Our target is UbiE, the ubiquinone/menaquinone biosynthesis C-methyltransferase from Paraliobacillus.

Target sequence: MDHSHKRFNPEQVNKLMSQERYQLLQPEKLIDHLEVKESDIVADLGSGAGFFTIPLAKQTEKVVYAIDIEPKMIELLREAASNQLITNINGIVSNLNQIPLEDRLVDKLMAAFVLHEVDHLQTTIREIARVTKSGGKVMFIEFEAKETESGPPVEIRISSSVMKQILKDNQFKNICIYSINSSHYMLIAERK

Starting minibinder: MPKFSPEVQRRIEEAAAEYVKNFPEYAEGIKRHGYLPALEILAKNAPGKRRRRIARELLEELKQ

Structure prediction before any mutation:
Amino acid sequence: MDHSHKRFNPEQVNKLMSQERYQLLQPEKLIDHLEVKESDIVADLGSGAGFFTIPLAKQTEKVVYAIDIEPKMIELLREAASNQLITNINGIVSNLNQIPLEDRLVDKLMAAFVLHEVDHLQTTIREIARVTKSGGKVMFIEFEAKETESGPPVEIRISSSVMKQILKDNQFKNICIYSINSSHYMLIAERK
Amino acid sequence: MPKFSPEVQRRIEEAAAEYVKNFPEYAEGIKRHGYLPALEILAKNAPGKRRRRIARELLEELKQ
């Protein structure tokens, strides 16, 4: 017997977690570490409905590519952008096994809370390297591999040390890792 | 119910037209949101400093 419909109301949990997530992460301040310039082309992988996408879009005159596997997330993103007169977001429905962007297209790339969900992390990191310009920056936000009160099971988390090693092996340098709170790390790296 | 004088309304319309002259992609959005509210949104949210600055300058001119 499938009991999935008896779980907590996802819409109510999503709204509450969005407010707490916003207060915890302060996305306008976090993205400053990516140093987005007015002339930068930007990608936001696993964009959702625009938690980071919309703040990123305000910082550049160029396009922000927002990529999410869920069509409903891209639909909500487009509605939110339209309501704020934000015109430079290109929403794309896709998984991250093959990122639907050209080689060396983006100057800055963000992936928040998505990389622990991909099928093959190394394949996705190679694709991130492929689409990112030499000298470009990437920012990853993920759960540290330790028990916390909330978040995905520790078993599927990607420790900061494992992430750093995969990036070293896949065309990235100057890899810096920061603890942004008790549960999350932020990684900044430069594309060779 | 606050209304603008015909002169103030004309100045608002001229400011919006000037914005659209610089950034034609906002023509429909400004109409849909209303001229003054759209300029206020653009001053805060528009992509890039130039789009925000021009909206802000036009709003300041309307205060004079």
């Amino acid at each position: 017997m499938d009991h999935s419909h008896k779980r907590f109301n996802p819409e109510q949990v999503n709204k509450l977690m969005s407010q707490e997530r916003y207060q915890l992460l302060q996305p306008e301040k976090l993205i400053d570490h990516l140093e987005v310039k007015e002339s930068d082309i930007v990608a936001d992988l696993g964009s959702g409905a625009g938690f980071f996408t919309i703040p990123l879009a305000k910082q550049t005159e160029k396009v922000v590519y927002a990529i999410d596997i869920e069509p409903k997330m891209i639909e909500l993103l487009r509605e939110a952008a339209s309501n704020q007169l934000i015109t430079n977001i290109n929403g794309i429905v896709s998984n991250l096994n093959q990122i639907p962007l050209e080689d060396r297209l983006v100057d800055k790339l963000m992936a928040a809370f998505v990389l622990h969900e991909v099928d093959h992390l190394q394949t996705t990191i190679r694709e991130i390297a492929r689409v990112t310009k030499s000298g470009g920056k990437v920012m990853f936000i993920e759960f540290e591999a330790k028990e916390t009160e909330s978040g995905p099971p520790v078993e599927i988390r990607i420790s900061s040390s494992v992430m750093k090693q995969i990036l070293k092996d896949n065309q990235f340098k100057n890899i810096c890792i920061y603890s942004i709170n008790s549960s999350h790390y932020m990684l900044i790296a430069e594309r060779k | 119910m606050p209304k603008f004088s015909p002169e103030v309304q004309r100045r608002i319309e001229e400011a919006a037209a000037e914005y659209v002259k610089n950034f034609p992609e906002y023509a429909e959005g400004i109409k849909r949101h209303g001229y003054l509210p759209a300029l206020e949104i653009l001053a805060k949210n528009a992509p890039g400093k130039r789009r925000r600055r021009i909206a802000r300058e036009l709003l300041e001119e309307l205060k004079q």

Every structure and every effect on binding here is a computed prediction, not a measurement.

## Trial 1: R52D

We begin with R52D, which is predicted to bind far less strongly than the template, our best design so far and at present the starting one. Arg52, in binder helix 4, hydrogen bonds to the backbone of target Lys58. Aspartate is shorter, oppositely charged and unable to donate that bond, which may be why no reliable complex emerges. We keep arginine.

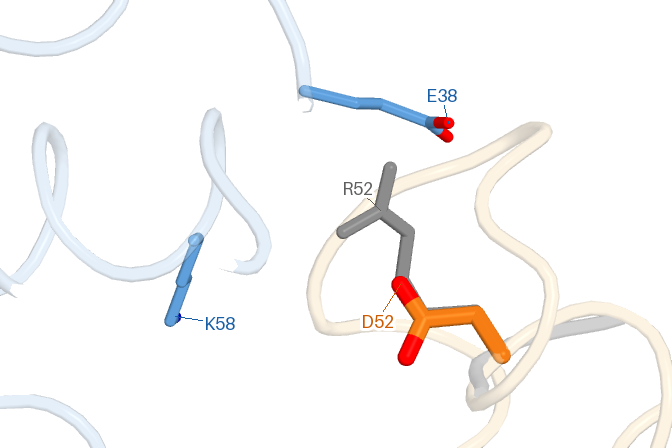
R52D near target Glu38 and Lys58, with the old side chain gray, the new one orange and target residues blue. Throughout, dashed lines are the polar contacts of just the one model drawn; the discussion ignores those that don't recur across predictions.

## Trial 2: Y26F, G29E and I41Q

Adding Y26F, G29E and I41Q together should make binding much weaker. In binder helix 2, Tyr26 rests against target Leu85 and Thr87 and hydrogen bonds to the latter, while Gly29 grazes Leu85. Ile41, in helix 3, lies against target Gln84 and Leu85. The replacements remove a hydroxyl and bring polar groups toward a leucine, and the binder's placement becomes uncertain. We cannot apportion blame here, and we discard all three.

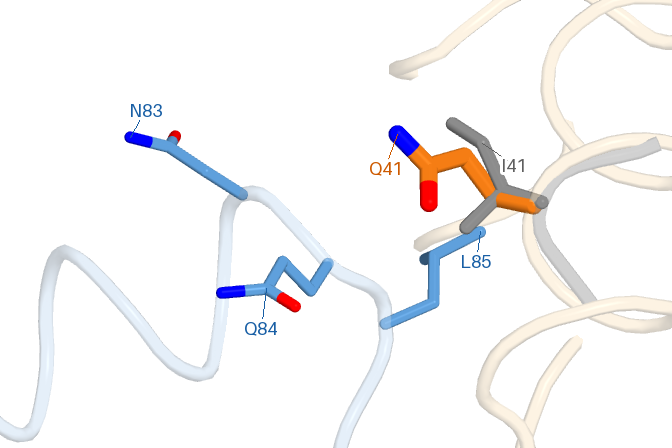
I41Q with target Asn83, Gln84 and Leu85.

## Trial 3: G29Q, G48I and K49Q

The combination G29Q, G48I and K49Q presumably makes the binder far inferior to the template, and it yields no dependable complex. Binder Gly48, in the loop before helix 4, forms a backbone-to-backbone hydrogen bond with target Lys58. Its neighbor Lys49 touches target Glu38 and makes a backbone hydrogen bond to it. Branched isoleucine could distort the loop, Gln49 gives up a charge beside an acid, and Gln29 could crowd target Leu85. Any of these might matter, and none stays.

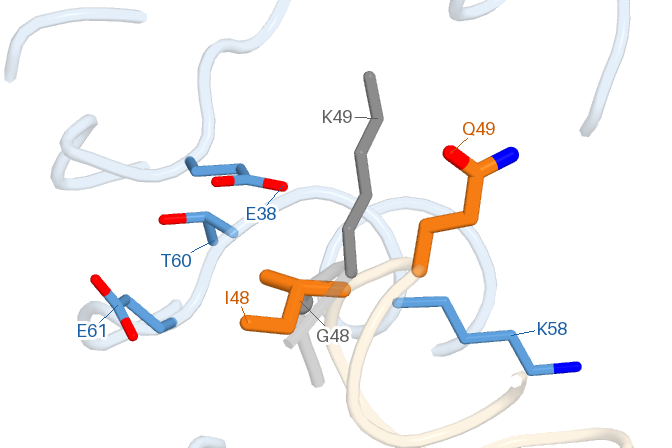
G48I and K49Q with target Glu38, Lys58, Thr60 and Glu61.

## Trial 4: H33F

For H33F, the prediction is no real gain and no real loss. His33, in binder helix 2, hydrogen bonds to the backbone of target Asn83 and touches Leu85. Phenylalanine cannot make that bond, but its ring meets both residues, and binder Asn45 gains contact with target Gln84. These changes may cancel out. The template stands.

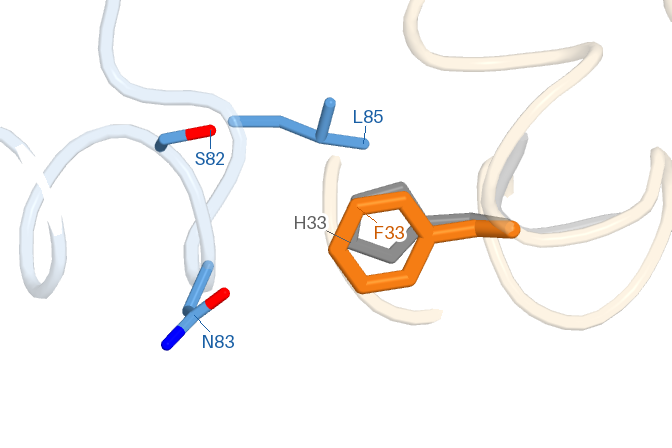
H33F with target Ser82, Asn83 and Leu85.

## Trial 5: P2R, A46G and P47A

Next come P2R, A46G and P47A, and this variant is predicted to bind more strongly than the template. Binder position 2 has no lasting target contact either way, and loop position 46 only skims target Lys58 before and after. Pro47 sits against target Asn88, whereas Ala47 lightly brushes Ala57, Lys58, Thr60, Glu61 and Asn88.

Elsewhere, binder Asn45 gains a hydrogen bond to the backbone of target Gln84, while Tyr26 loses its Leu85 contact and its bond to Thr87. Perhaps a more flexible loop settles better, though no single replacement can take the credit. All three enter the template.

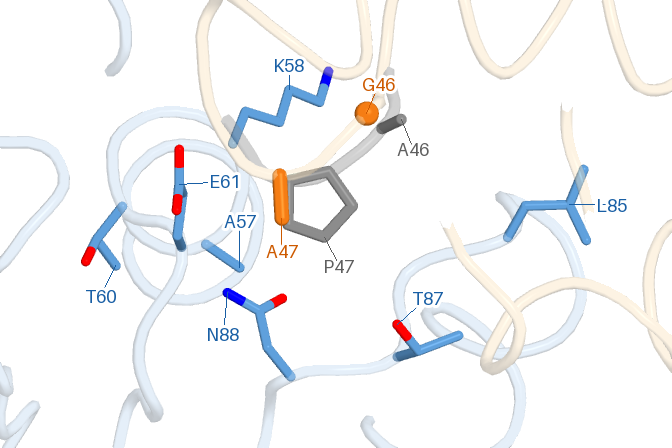
P47A and A46G with target Ala57, Lys58, Thr60, Glu61, Leu85, Thr87 and Asn88.

## Trial 6: A47R

Introducing A47R should weaken binding. Where alanine makes only glancing contacts, arginine hydrogen bonds to the backbone of target Glu61 and leans on Glu61 and Asn88. But binder Gly48 loses its backbone bond with target Lys58, suggesting that the long side chain shifts the loop. Alanine stays.

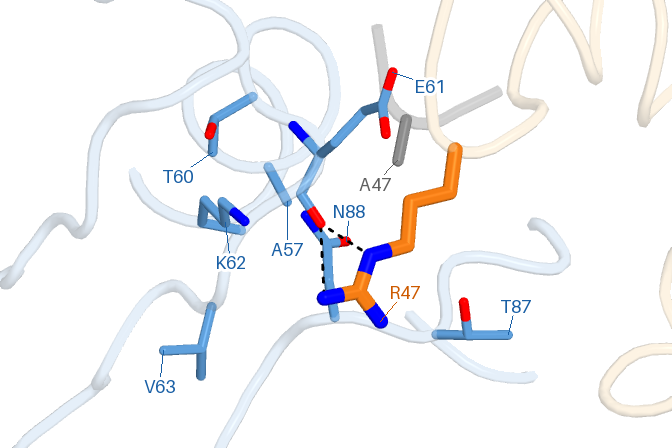
A47R with target residues including Thr60, Glu61 and Asn88.

## Trial 7: I41Q

On its own, I41Q is expected to leave the binder far inferior to the template. Isoleucine offers a branched hydrocarbon surface to target Gln84 and Leu85; with glutamine, no convincing bound arrangement appears. A polar amide probably covers the leucine poorly. This replacement could thus be enough to explain trial 2, although the template has since changed. We retain Ile41.

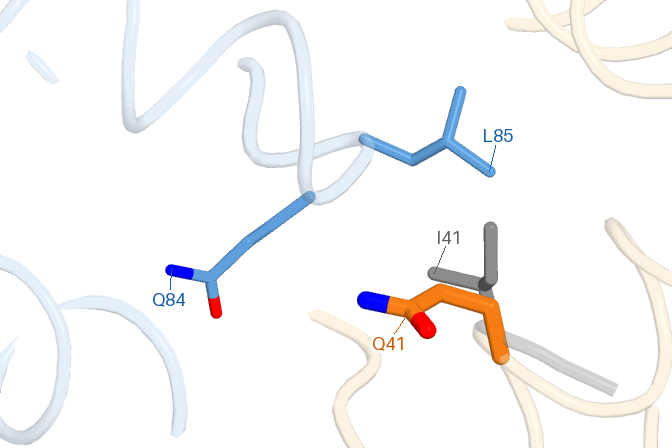
I41Q with target Gln84 and Leu85.

## Trial 8: Y35P

The Y35P variant is a keeper, predicted to bind the target better. Neither tyrosine nor proline holds a steady target contact, so the contacts do not explain the gain. Position 35 lies at the beginning of binder helix 3, where proline often fits well, and it might steady the fold. Pro35 joins the template.

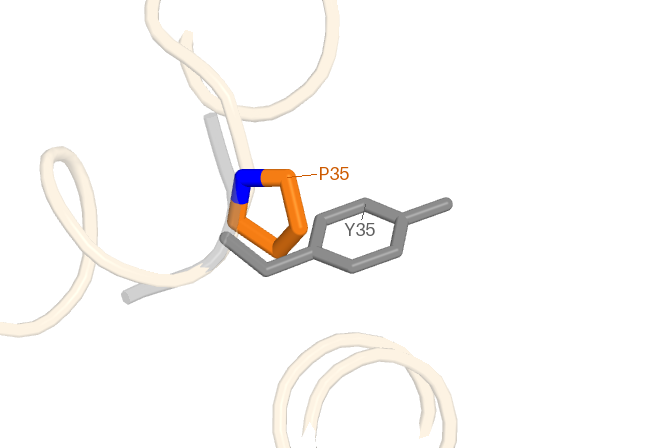
Y35P, with no target residue close enough to draw.

## Trial 9: L42W

With L42W, the modelled binding is far weaker than the template's. Leu42, in binder helix 3, meets target Leu85, and tryptophan leaves the complex poorly defined. Both side chains are hydrophobic, so the likely difficulty is the size and shape of the indole ring. Leucine remains.

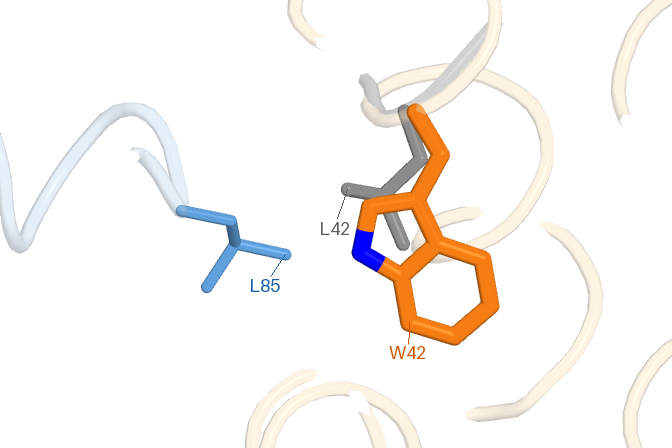
L42W with target Leu85.

## Trial 10: E13Q

Adding E13Q should make little difference to binding. This position in binder helix 1 has no persistent target contact as either glutamate or glutamine, so its charge appears unimportant to the interface. We leave the template as it is.

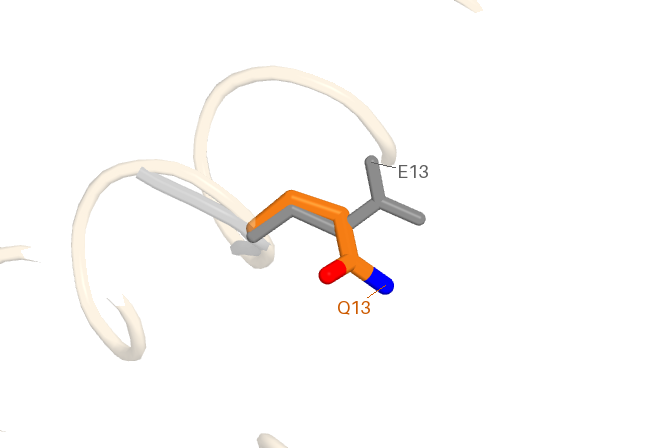
E13Q, with no target residue close enough to draw.

## Trial 11: E25Q

E25Q presumably makes the binder far poorer than the template at binding. Glu25, in binder helix 2, only just reaches target Thr87, yet with glutamine the binder finds no reliable position. So light a contact does not explain the loss. The charge may matter indirectly, and we keep it.

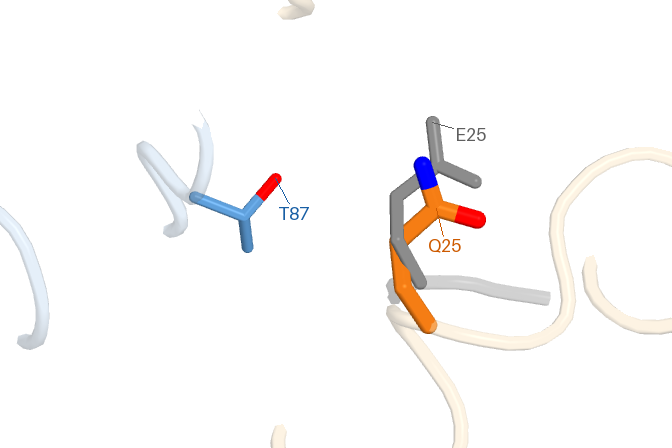
E25Q with target Thr87.

## Trial 12: A47R

We return to A47R, now with Pro35 present, and drop it because it is predicted to bind worse. Arginine again replaces alanine's light touches with a bond to the backbone of target Glu61 and contact with Glu61 and Asn88. Binder Arg52 also gains a salt bridge to target Glu38. However, binder Asn45 and Gly48 lose their hydrogen bonds to target Lys58, and binder Lys49 loses its backbone bond to Glu38. The new interactions apparently cannot pay for that disrupted network.

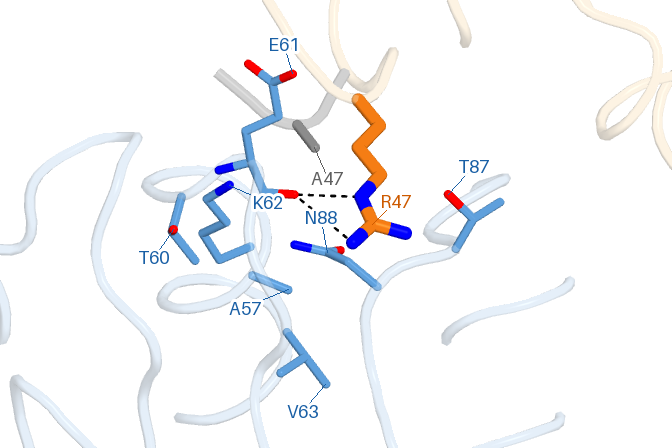
A47R with target residues including Ala57, Thr60, Glu61 and Asn88.

## Trial 13: R51K

The R51K variant is computed to bind far less strongly than the template. Arg51, in binder helix 4, forms a salt bridge with target Glu61. Lysine keeps the charge but holds no steady contact, and binder Asn45 loses touch with target Ile86. Arginine's reach and broad guanidinium group seem to matter, so it stays.

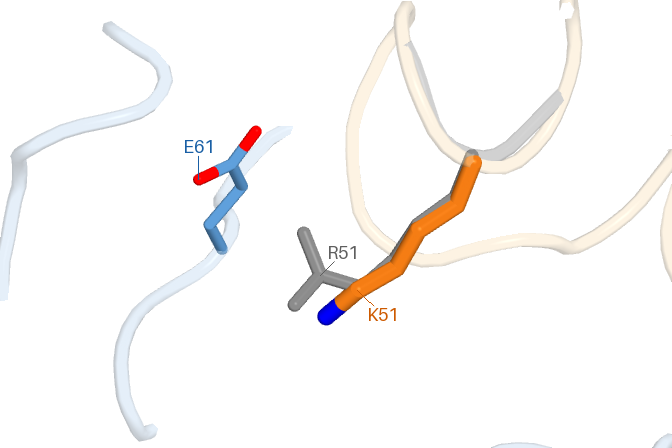
R51K with target Glu61.

## Trial 14: Y26G

Making the Y26G replacement should weaken binding greatly. Tyrosine lies against target Thr87, and glycine gives up that contact. Binder Glu25 and Ala47 settle against target Thr87 and Asn88 respectively, but binder His33 loses its hold on target Asn83, and binder Asn45 its bond to the Gln84 backbone. Removing the ring may loosen helix 2 and unsettle the wider interface. We keep tyrosine.

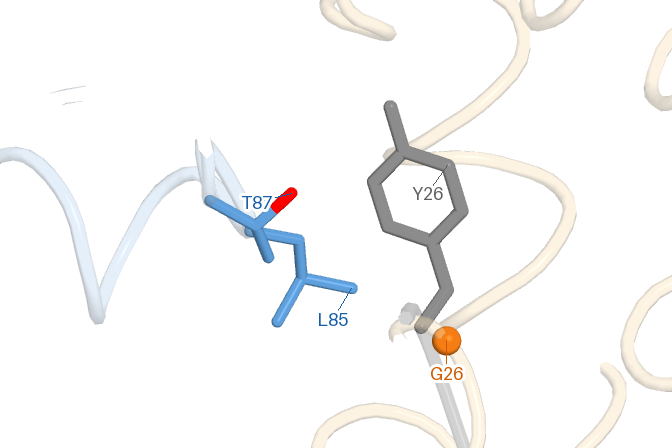
Y26G with target Leu85 and Thr87.

## Trial 15: V8T, H33A and P37E

Together, V8T, H33A and P37E presumably leave binding about on par with the template. Binder positions 8, in helix 1, and 37, in helix 3, have no steady target contact before or after. Ala33 loses histidine's backbone bond to target Asn83 and its contacts with Asn83 and Leu85. Taken with H33F, this suggests that histidine is dispensable, although the other replacements could be compensating. The template is unchanged.

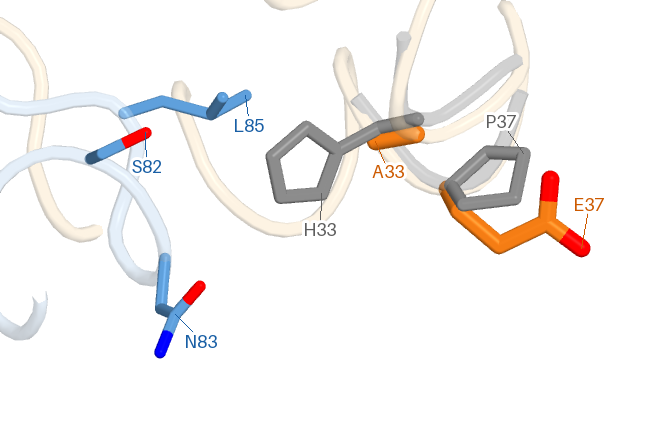
H33A and P37E with target Ser82, Asn83 and Leu85.

## The resulting design and its lessons

The best design comes from trial 8 and carries P2R, Y35P, A46G and P47A. It is predicted to bind far better than the starting design, with a confidently modelled interface.

Final sequence: MRKFSPEVQRRIEEAAAEYVKNFPEYAEGIKRHGPLPALEILAKNGAGKRRRRIARELLEELKQ

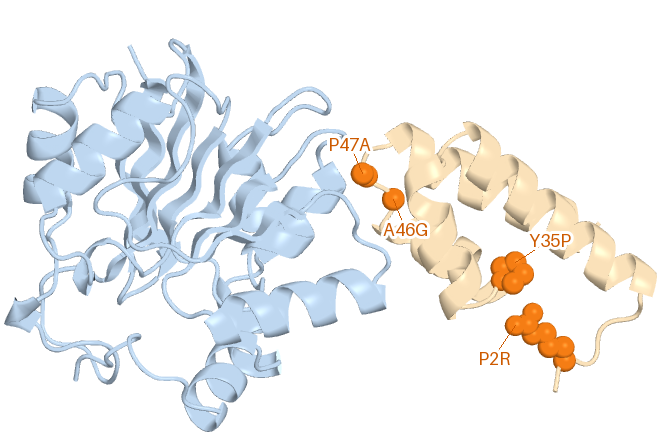
The whole final complex, with the target pale blue, the binder pale orange and side chains that differ from the start as orange spheres.

So what does this target want? Around its Gln84, Leu85 and Thr87, the predictions favor fitted hydrophobic surfaces: binder Ile41 and Leu42 at Leu85, and the Tyr26 ring at Thr87. They disfavor glutamine at 41, tryptophan at 42 and glycine at 26. Binder position 33 looks tolerant, while neighboring Arg32, which hydrogen bonds to target Ser82, is untested.

Around target Glu38, Lys58 and Glu61, the predictions favor a precise polar network. Binder Asn45, Gly48 and Arg52 hydrogen bond to Lys58, Lys49 engages Glu38, and Arg51 pairs with Glu61. They favor small loop residues at 46 and 47, and argue against arginine at 47, lysine at 51 and aspartate at 52. Finally, they favor binder Glu25 and Pro35, for reasons that direct contacts do not reveal.